# Shaping a helical minibinder against Candida Gcf1p

A tryptophan marks this site on the target, Gcf1p from Candida, lying in a largely hydrophobic helical patch with lysine-rich segments nearby.

Target sequence: MLRSFVTSISPIGYNAVSLVSMRALATKAATTTTKKSTTKASPKTKKTTKKSTKPPKVDTKAIRLQKKINEARSAKKNLQQQIKDISTQHKTLSKQRKFEEKARSKIHKLAPGNFYSMFQKKRAGDSVAEFYQFPEEEKAKWIAARDAYWEKAKSYFTPKPKLGANGFAKYVQENYIRGDSLTETMKKLADEWNALSETEKQQYQISKEDKEKYKKALEKWKELRLKEYSDYLKFKENYKVEDDF

Starting minibinder: MIEELEELIENREDDEIDYILQLMYWVYNLEKKGGGDKGKLIEERIERLRAELREEDYDESEVERVIRIIRAVLA

In silico complex, binder last:
């Protein structure tokens, strides 16, 4: 599943039912926005109304207009609140997704970029420049501390399960012999593989049982990594570099 | 470069080798079939491989290493 992402884009049928509905909603929102009529503020009151003796019951139309204004203002506030709620929810979900992606990333991607700068209360670029000016003895001290830190940090993380090589890749793994030309060696191995019978190829296939074990281990690992990353972040927050000098 | 690939073949801790071997096998069969614009098809396949590696959280130095090895082998 993790190798090819064609399915995340290609299945228009899967997305056609949901995505078409969402696109229609988005189009309606855009259309609604463009339907907002511009109010021209150029009223012309040319009416020479004779001074009327009518009592002031004329406010019925003004009262209805004020009521419509109040209703429009209330609807606007409700929509503004809905936008705020959706924005907050999106921010929360985005943070959770980023946390999950980071937790499940390759262990080397969790390593600190510049170890010295982690402990300085100044810009990372300034800290990096300062580090490069240190005497070699001081640099070596920081490098040793980084290595000690990173060994402790790696201990928090269970490595990702591996399914192993399958088919031709497995054949190469077992039959590769260094020679004068990598290209010719690989051509030879490809020809040998293509010449194998289906029965002979079968010994290089990952069994259905092993694939199922891998899938179960992978799901367990995905959940385990969320806790491991949380624990690592607590370790990182409380880490004191003096302990590794 | 050849030493890097041989090292990857011998070190099964990295999934990178499977990507390289699959692409090399694909190219070999493409060339064996004969036919037209193989260079264009190979470059398109390499770009798909870049995308695949990035989806798997390989950083740019790892991606470029894989691509460099592939190009050295195909040359």

All structures and binding changes here were computed, not measured, with each outcome reflecting how a structure prediction model rated the interface.

The binder had 75 residues, so every residue numbered above 100 belongs to the target. Its second helix laid Leu21, Met24, Tyr25 and Tyr28 across the patch, with Tyr25 against that tryptophan, Trp193. Each mutant was made from the best design so far, the parent sequence.

## Helix 2 and its supports

The first mutant combined D18E, D57E and Y58L. Asp18 on helix 2 grazed Gly164, Ala165 and Ala169. Loop residues Asp57 and Tyr58 made backbone hydrogen bonds to Lys109 and rested against Lys109 and Lys106, respectively. Predicted affinity was lower. Glu18 reached Ala169, but both loop positions lost packing, which may have outweighed that gain.

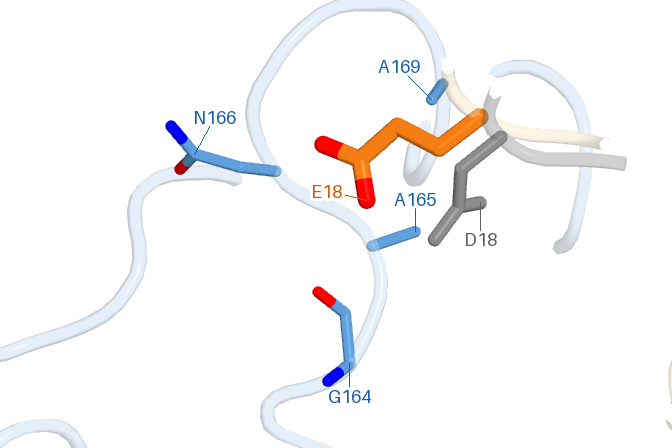
D18E beside Gly164, Ala165 and Ala169, with the old side chain gray, the new one orange and target residues blue. In every panel, a dashed line is a polar contact in that particular model; only those that persist from model to model count as bonds in the text.

D18N alone changed the same loosely engaged aspartate. The modelled interaction got stronger, and this became the parent sequence. Asn18 settled against Ala169, and Ile9 gained contact with Val172. A neutral amide probably suited this uncharged spot better than a carboxylate, which is costly to strip of water.

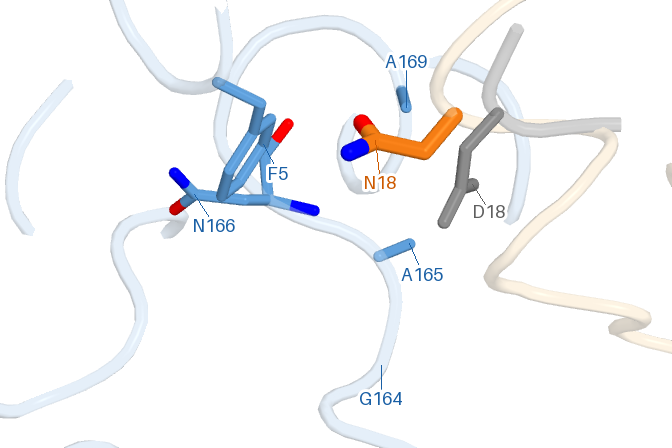
D18N near Gly164, Ala165, Asn166 and Ala169.

Next came D14T in the first loop, I17A on helix 2 and R45A on helix 3. Only Ile17 had touched the target, lightly, at Gln173. The mutant was inferior by the score. None of the replacements made a lasting contact, and the contacts offered little explanation.

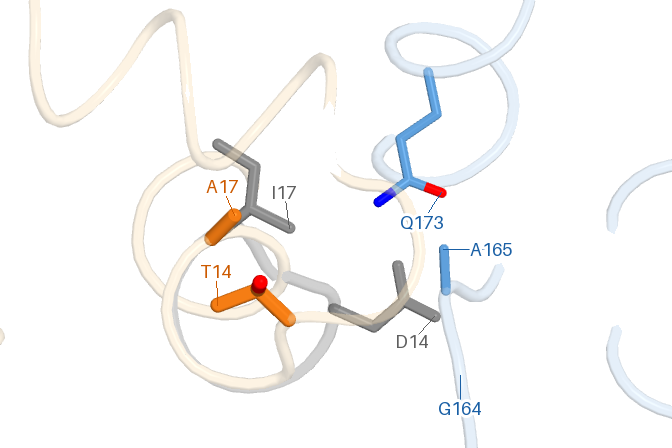
D14T and I17A, with Gly164, Ala165 and Gln173.

I67V shortened a helix 4 residue outside the interface. Predicted affinity hardly moved, and the valine likewise stayed clear of the target.

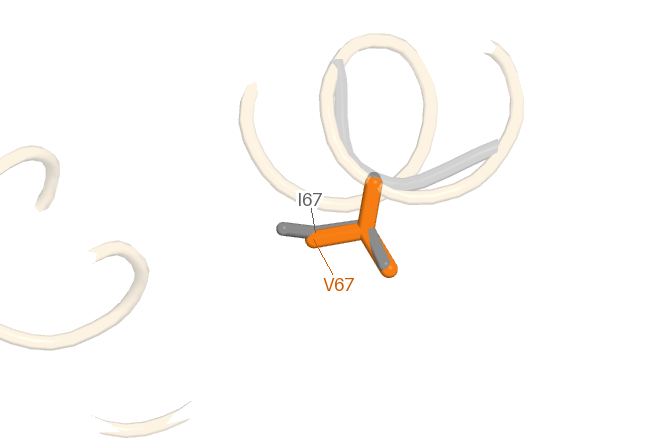
I67V, with the old binder laid onto the new pose and no target residue nearby.

Y28L replaced a tyrosine that lay across Lys187, Ala190 and Asp191 and hydrogen-bonded to the last. The edit was predicted to destabilize the complex. Leucine touched Met186 and Lys187 only, and despite some new contacts elsewhere, Asn18 left Ala169. The ring's reach and its hydroxyl were probably missed.

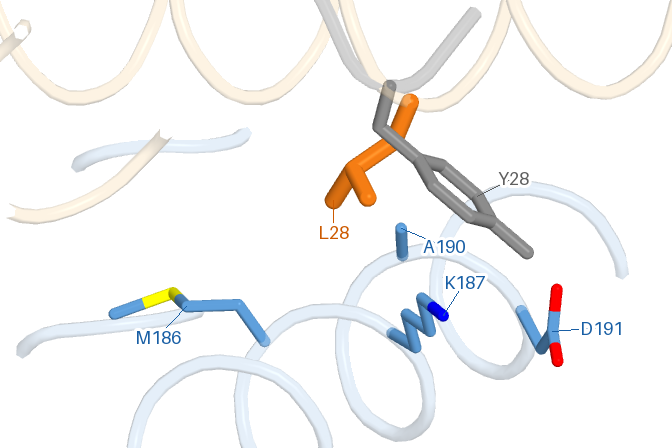
Y28L among Met186, Lys187, Ala190 and Asp191.

## The loops and the charged rim

E10W, R12Y and D15I were made together around the first loop. Glu10 had formed a salt bridge with Arg178, Arg12 had leaned on Gln173 near Lys170, and Asp15 had touched Lys162. By the model, this mutant was less likely to bind. Trp10 met Tyr176 and Arg178, and Tyr12 added Gly164 and Ala165, but Ile15 disengaged. The aromatic packing may not have repaid the removal of acids facing basic residues.

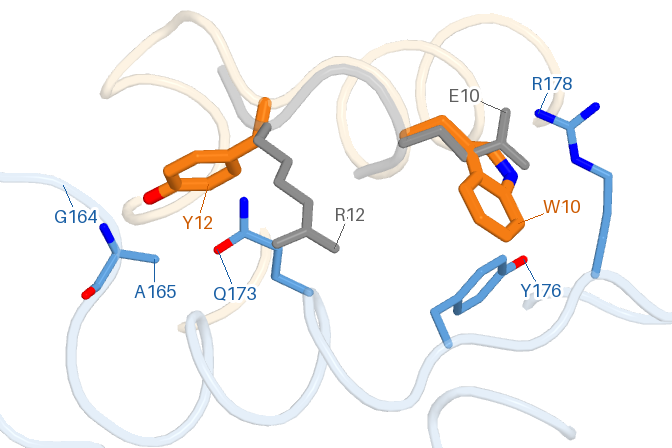
R12Y and E10W, with Gly164, Ala165, Gln173, Tyr176 and Arg178.

Another mutant carried I17Y, D59W and V73N. Ile17 had brushed Gln173, loop residue Asp59 had rested on Lys109, and Val73 on helix 4 had grazed Leu182. The modelled interaction weakened. Tyr17 found Ala165 and Trp59 found Ser105, but the binder shifted, losing the packing of Met24 on Met186 and Asn18 on Ala169. The bulkier rings may have displaced it.

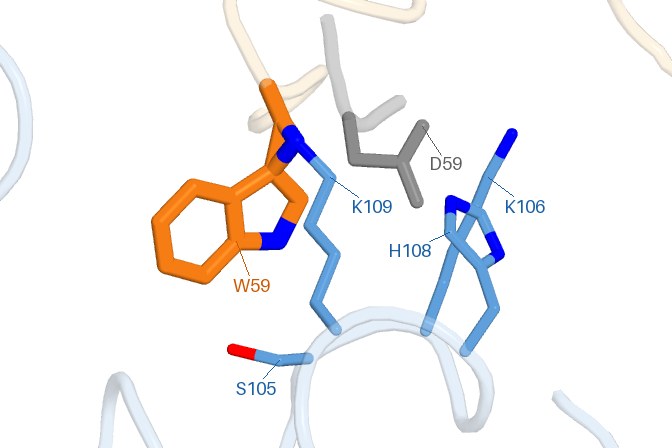
D59W near Ser105, Lys106, His108 and Lys109.

Q22N and K33A on helix 2 came with D57A. In the parent sequence, Gln22 only skimmed Asn166, Asp57 only skimmed Lys160, and Lys33 had no stable partner. Predicted affinity was higher, and all three edits were carried forward. Asn22 hydrogen-bonded to the Ala169 backbone and Ala57 nestled against Lys222, while Glu55 and Glu56 engaged Lys222 and Tyr214, respectively. The wider footprint plausibly helped, though no single edit could be credited.

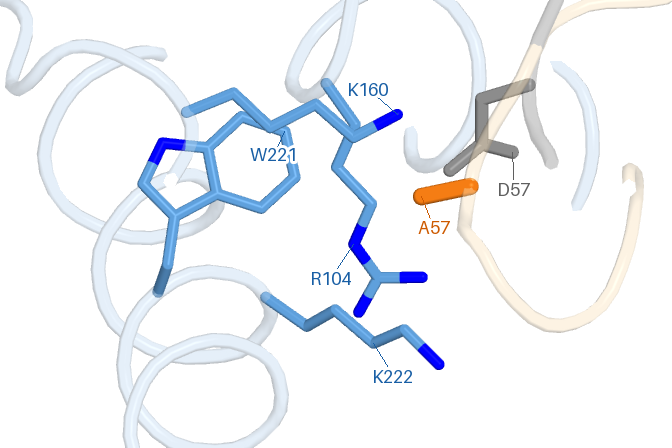
D57A with Arg104, Lys160, Trp221 and Lys222.

S61E changed a helix 4 serine that hydrogen-bonded to Lys109. The mutant was level with the parent sequence by the score. Glu61 formed a salt bridge with the same lysine, apparently an even trade.

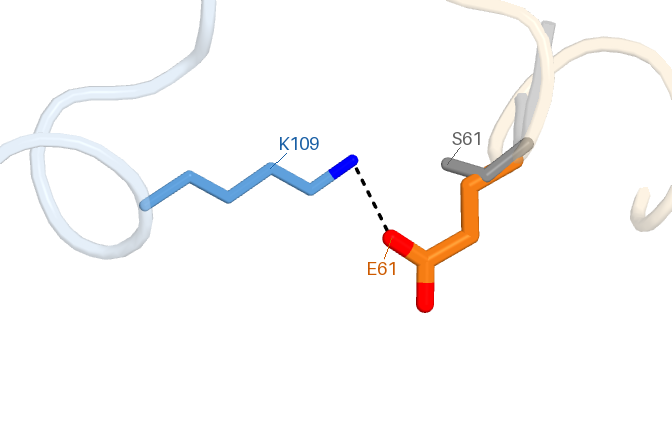
S61E beside Lys109.

R12K, E13K and N18P followed. Arg12 had hydrogen-bonded to the Gln173 backbone, and Glu13 had made a backbone hydrogen bond with Lys162. Asn18 by now bonded to Gly164 and Gln173 while touching Ala165 and Ala169. The modelled interaction stayed about as strong. Lys12 still touched Gln173 and Pro18 touched Ala165, but those hydrogen bonds disappeared, suggesting that they were dispensable. Shedding the charge may have been what mattered at position 18.

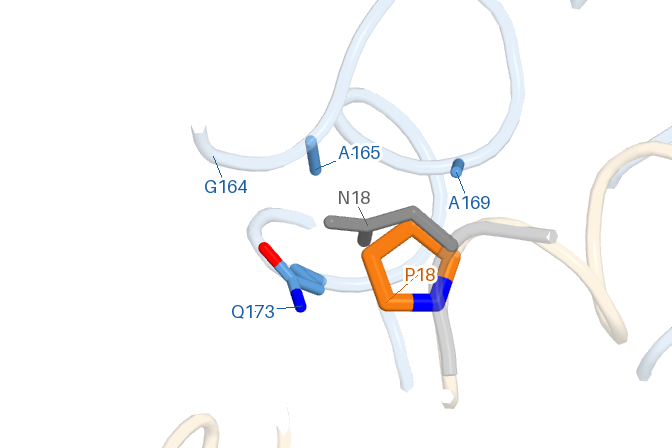
N18P near Gly164, Ala165, Ala169 and Gln173.

E56L altered a helix 3 glutamate that lay against Tyr214 and Leu218, with a hydrogen bond to Tyr214 and a backbone one to Lys160. Predicted affinity was essentially unchanged. Leucine kept the packing and the backbone bond, which seemed sufficient.

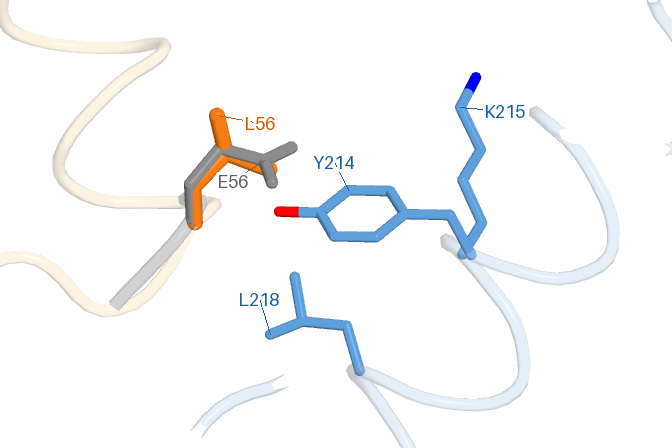
E56L with Tyr214, Lys215 and Leu218.

Y58R replaced a loop tyrosine that now only grazed Lys160. The model rated this mutant less likely to bind. Arg58 put positive charge beside that lysine, while Glu16 lost its salt bridge to Lys106 and Glu56 its hydrogen bond to Tyr214. Repulsion may have contributed, but the earlier mutant containing Y58L also fared worse, so the ring itself may have supported the loop.

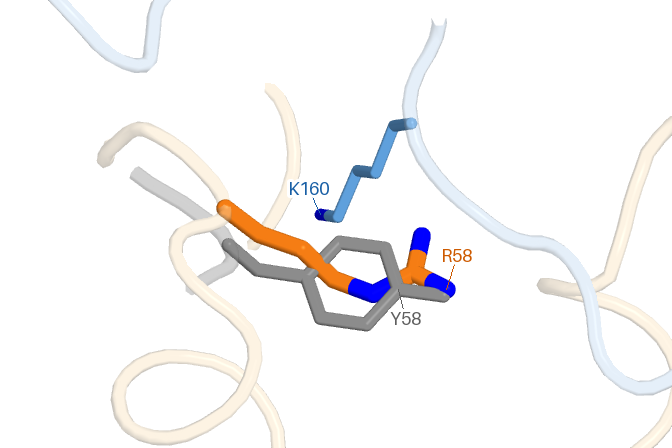
Y58R beside Lys160.

## The hydrophobic patch

I2W, Y25F and K32G were tried together. Ile2 on helix 1 had touched Leu182, and Lys32 had paired with Asp191. Tyr25 had sat among Phe168, Ala190, Trp193 and Asn194, hydrogen-bonding to the last. The predicted stability of the complex held steady. Phe25 kept the same neighbours without the bond, Trp2 added Thr183, and Gly32 lost the salt bridge. The ring at position 25 seemed to matter more than its hydroxyl, although gains and losses could have cancelled.

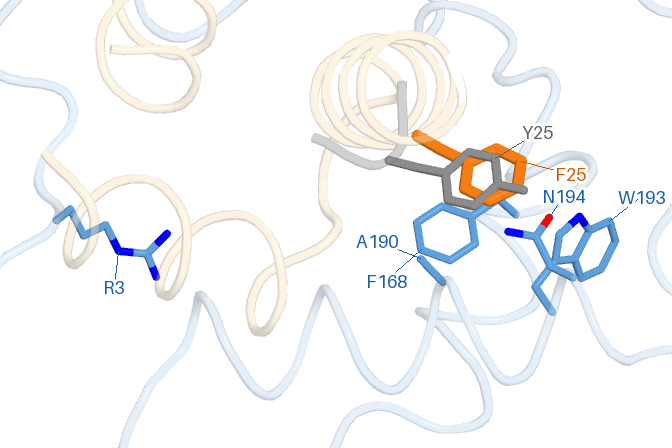
Y25F among Phe168, Ala190, Trp193 and Asn194.

The next mutant combined R12G, L21I and D59T. Arg12 had held Gln173; Leu21 had covered Ala169, Val172 and Met186; and Asp59 had paired with Lys109 close to the like-charged Glu101. By the model, binding was about as likely as before. Gly12 made a backbone bond to Gln173, Ile21 added Phe168, and Thr59 touched Glu101 and Ser105. Isoleucine apparently fitted the patch, while threonine probably removed both an attraction and a repulsion.

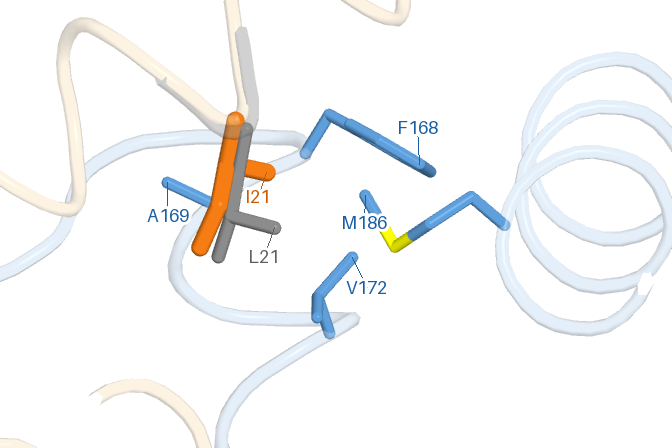
L21I against Phe168, Ala169, Val172 and Met186.

## Helix 3 and the flanks of the site

R48E reversed a helix 3 charge that had no regular target partner. The mutant was comparable by the score, and Glu48 found no partner either.

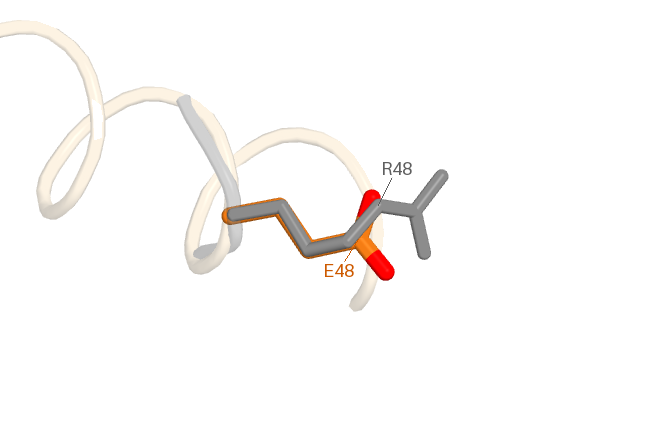
R48E, with no target residue close enough to draw.

I9T, E16K and E52M spanned three helices. Ile9 had rested on Tyr176, Glu16 had paired with Lys106, and Glu52 had been free of the target. Predicted affinity was far lower. The model could not place the binder reliably, so new contacts could not be read. A lysine facing Lys106 and lost hydrophobic cover on Tyr176 were both plausible causes.

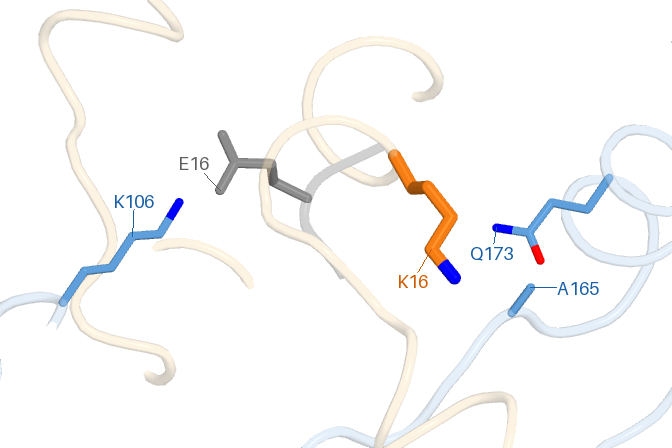
E16K laid onto the parent sequence's pose, with Lys106, Ala165 and Gln173.

E16F, Y28N and D59Y replaced the salt-bridge partners of Lys106 and Lys109, along with the tyrosine bonded to Asp191. The modelled interaction became much weaker. Phe16 made no lasting contact, Asn28 scarcely reached Ala190, and Tyr59 lay against Ser105 and Lys109. The first loop also lost hydrogen bonds at Arg12 and Glu13. Both severe drops involved replacing Glu16, but neither isolated it, and Y28L had already suggested a cost for losing Tyr28.

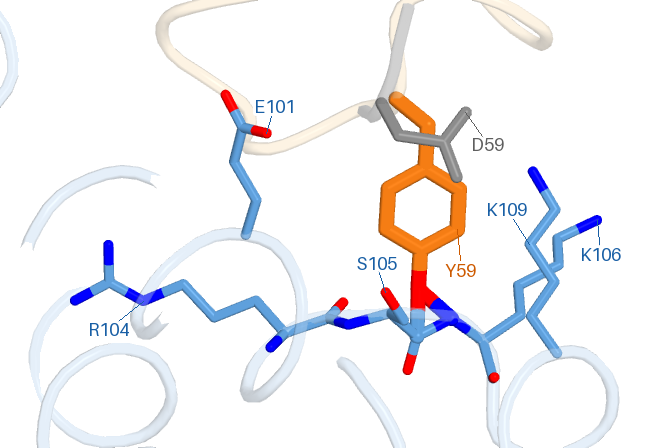
D59Y with Glu101, Arg104, Ser105, Lys106 and Lys109.

## The whole interface

The best design carried D18N, Q22N, K33A and D57A. It was far superior to the start by the score, and its interface was predicted with confidence.

Final sequence: MIEELEELIENREDDEINYILNLMYWVYNLEKAGGGDKGKLIEERIERLRAELREEAYDESEVERVIRIIRAVLA

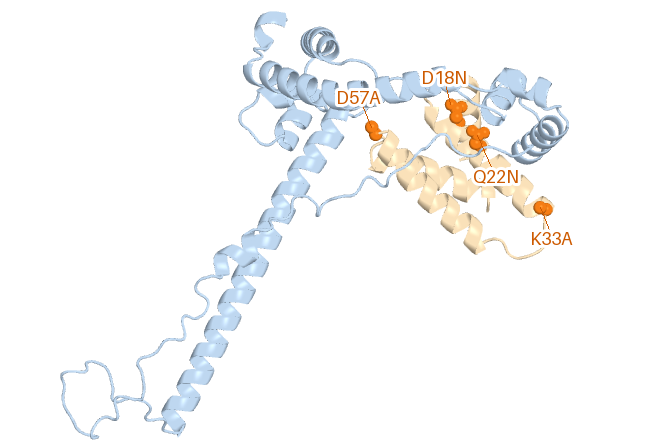
The final complex, with the target pale blue, the binder pale orange and side chains that differ from the start as orange spheres.

The predictions favored a hydrophobic helix 2 face on the patch formed by Phe168, Met186 and Trp193: leucine or isoleucine at 21, an aromatic ring at 25, and tyrosine at 28 reaching Asp191. Met24 completed that face but was never varied. Position 18 did better with a compact neutral residue than with aspartate, and Asn22, Ala33 and Ala57 were favored as a set.

Around this core, the predictions favored keeping Tyr58 and, on evidence from combined edits only, Ile9 against Tyr176 and acids at 10, 15 and especially 16 facing Arg178, Lys162 and Lys106. They argued against shrinking Tyr28, placing positive charge at 16 or 58 beside target lysines, and exchanging the rim's acids for bulky hydrophobic side chains.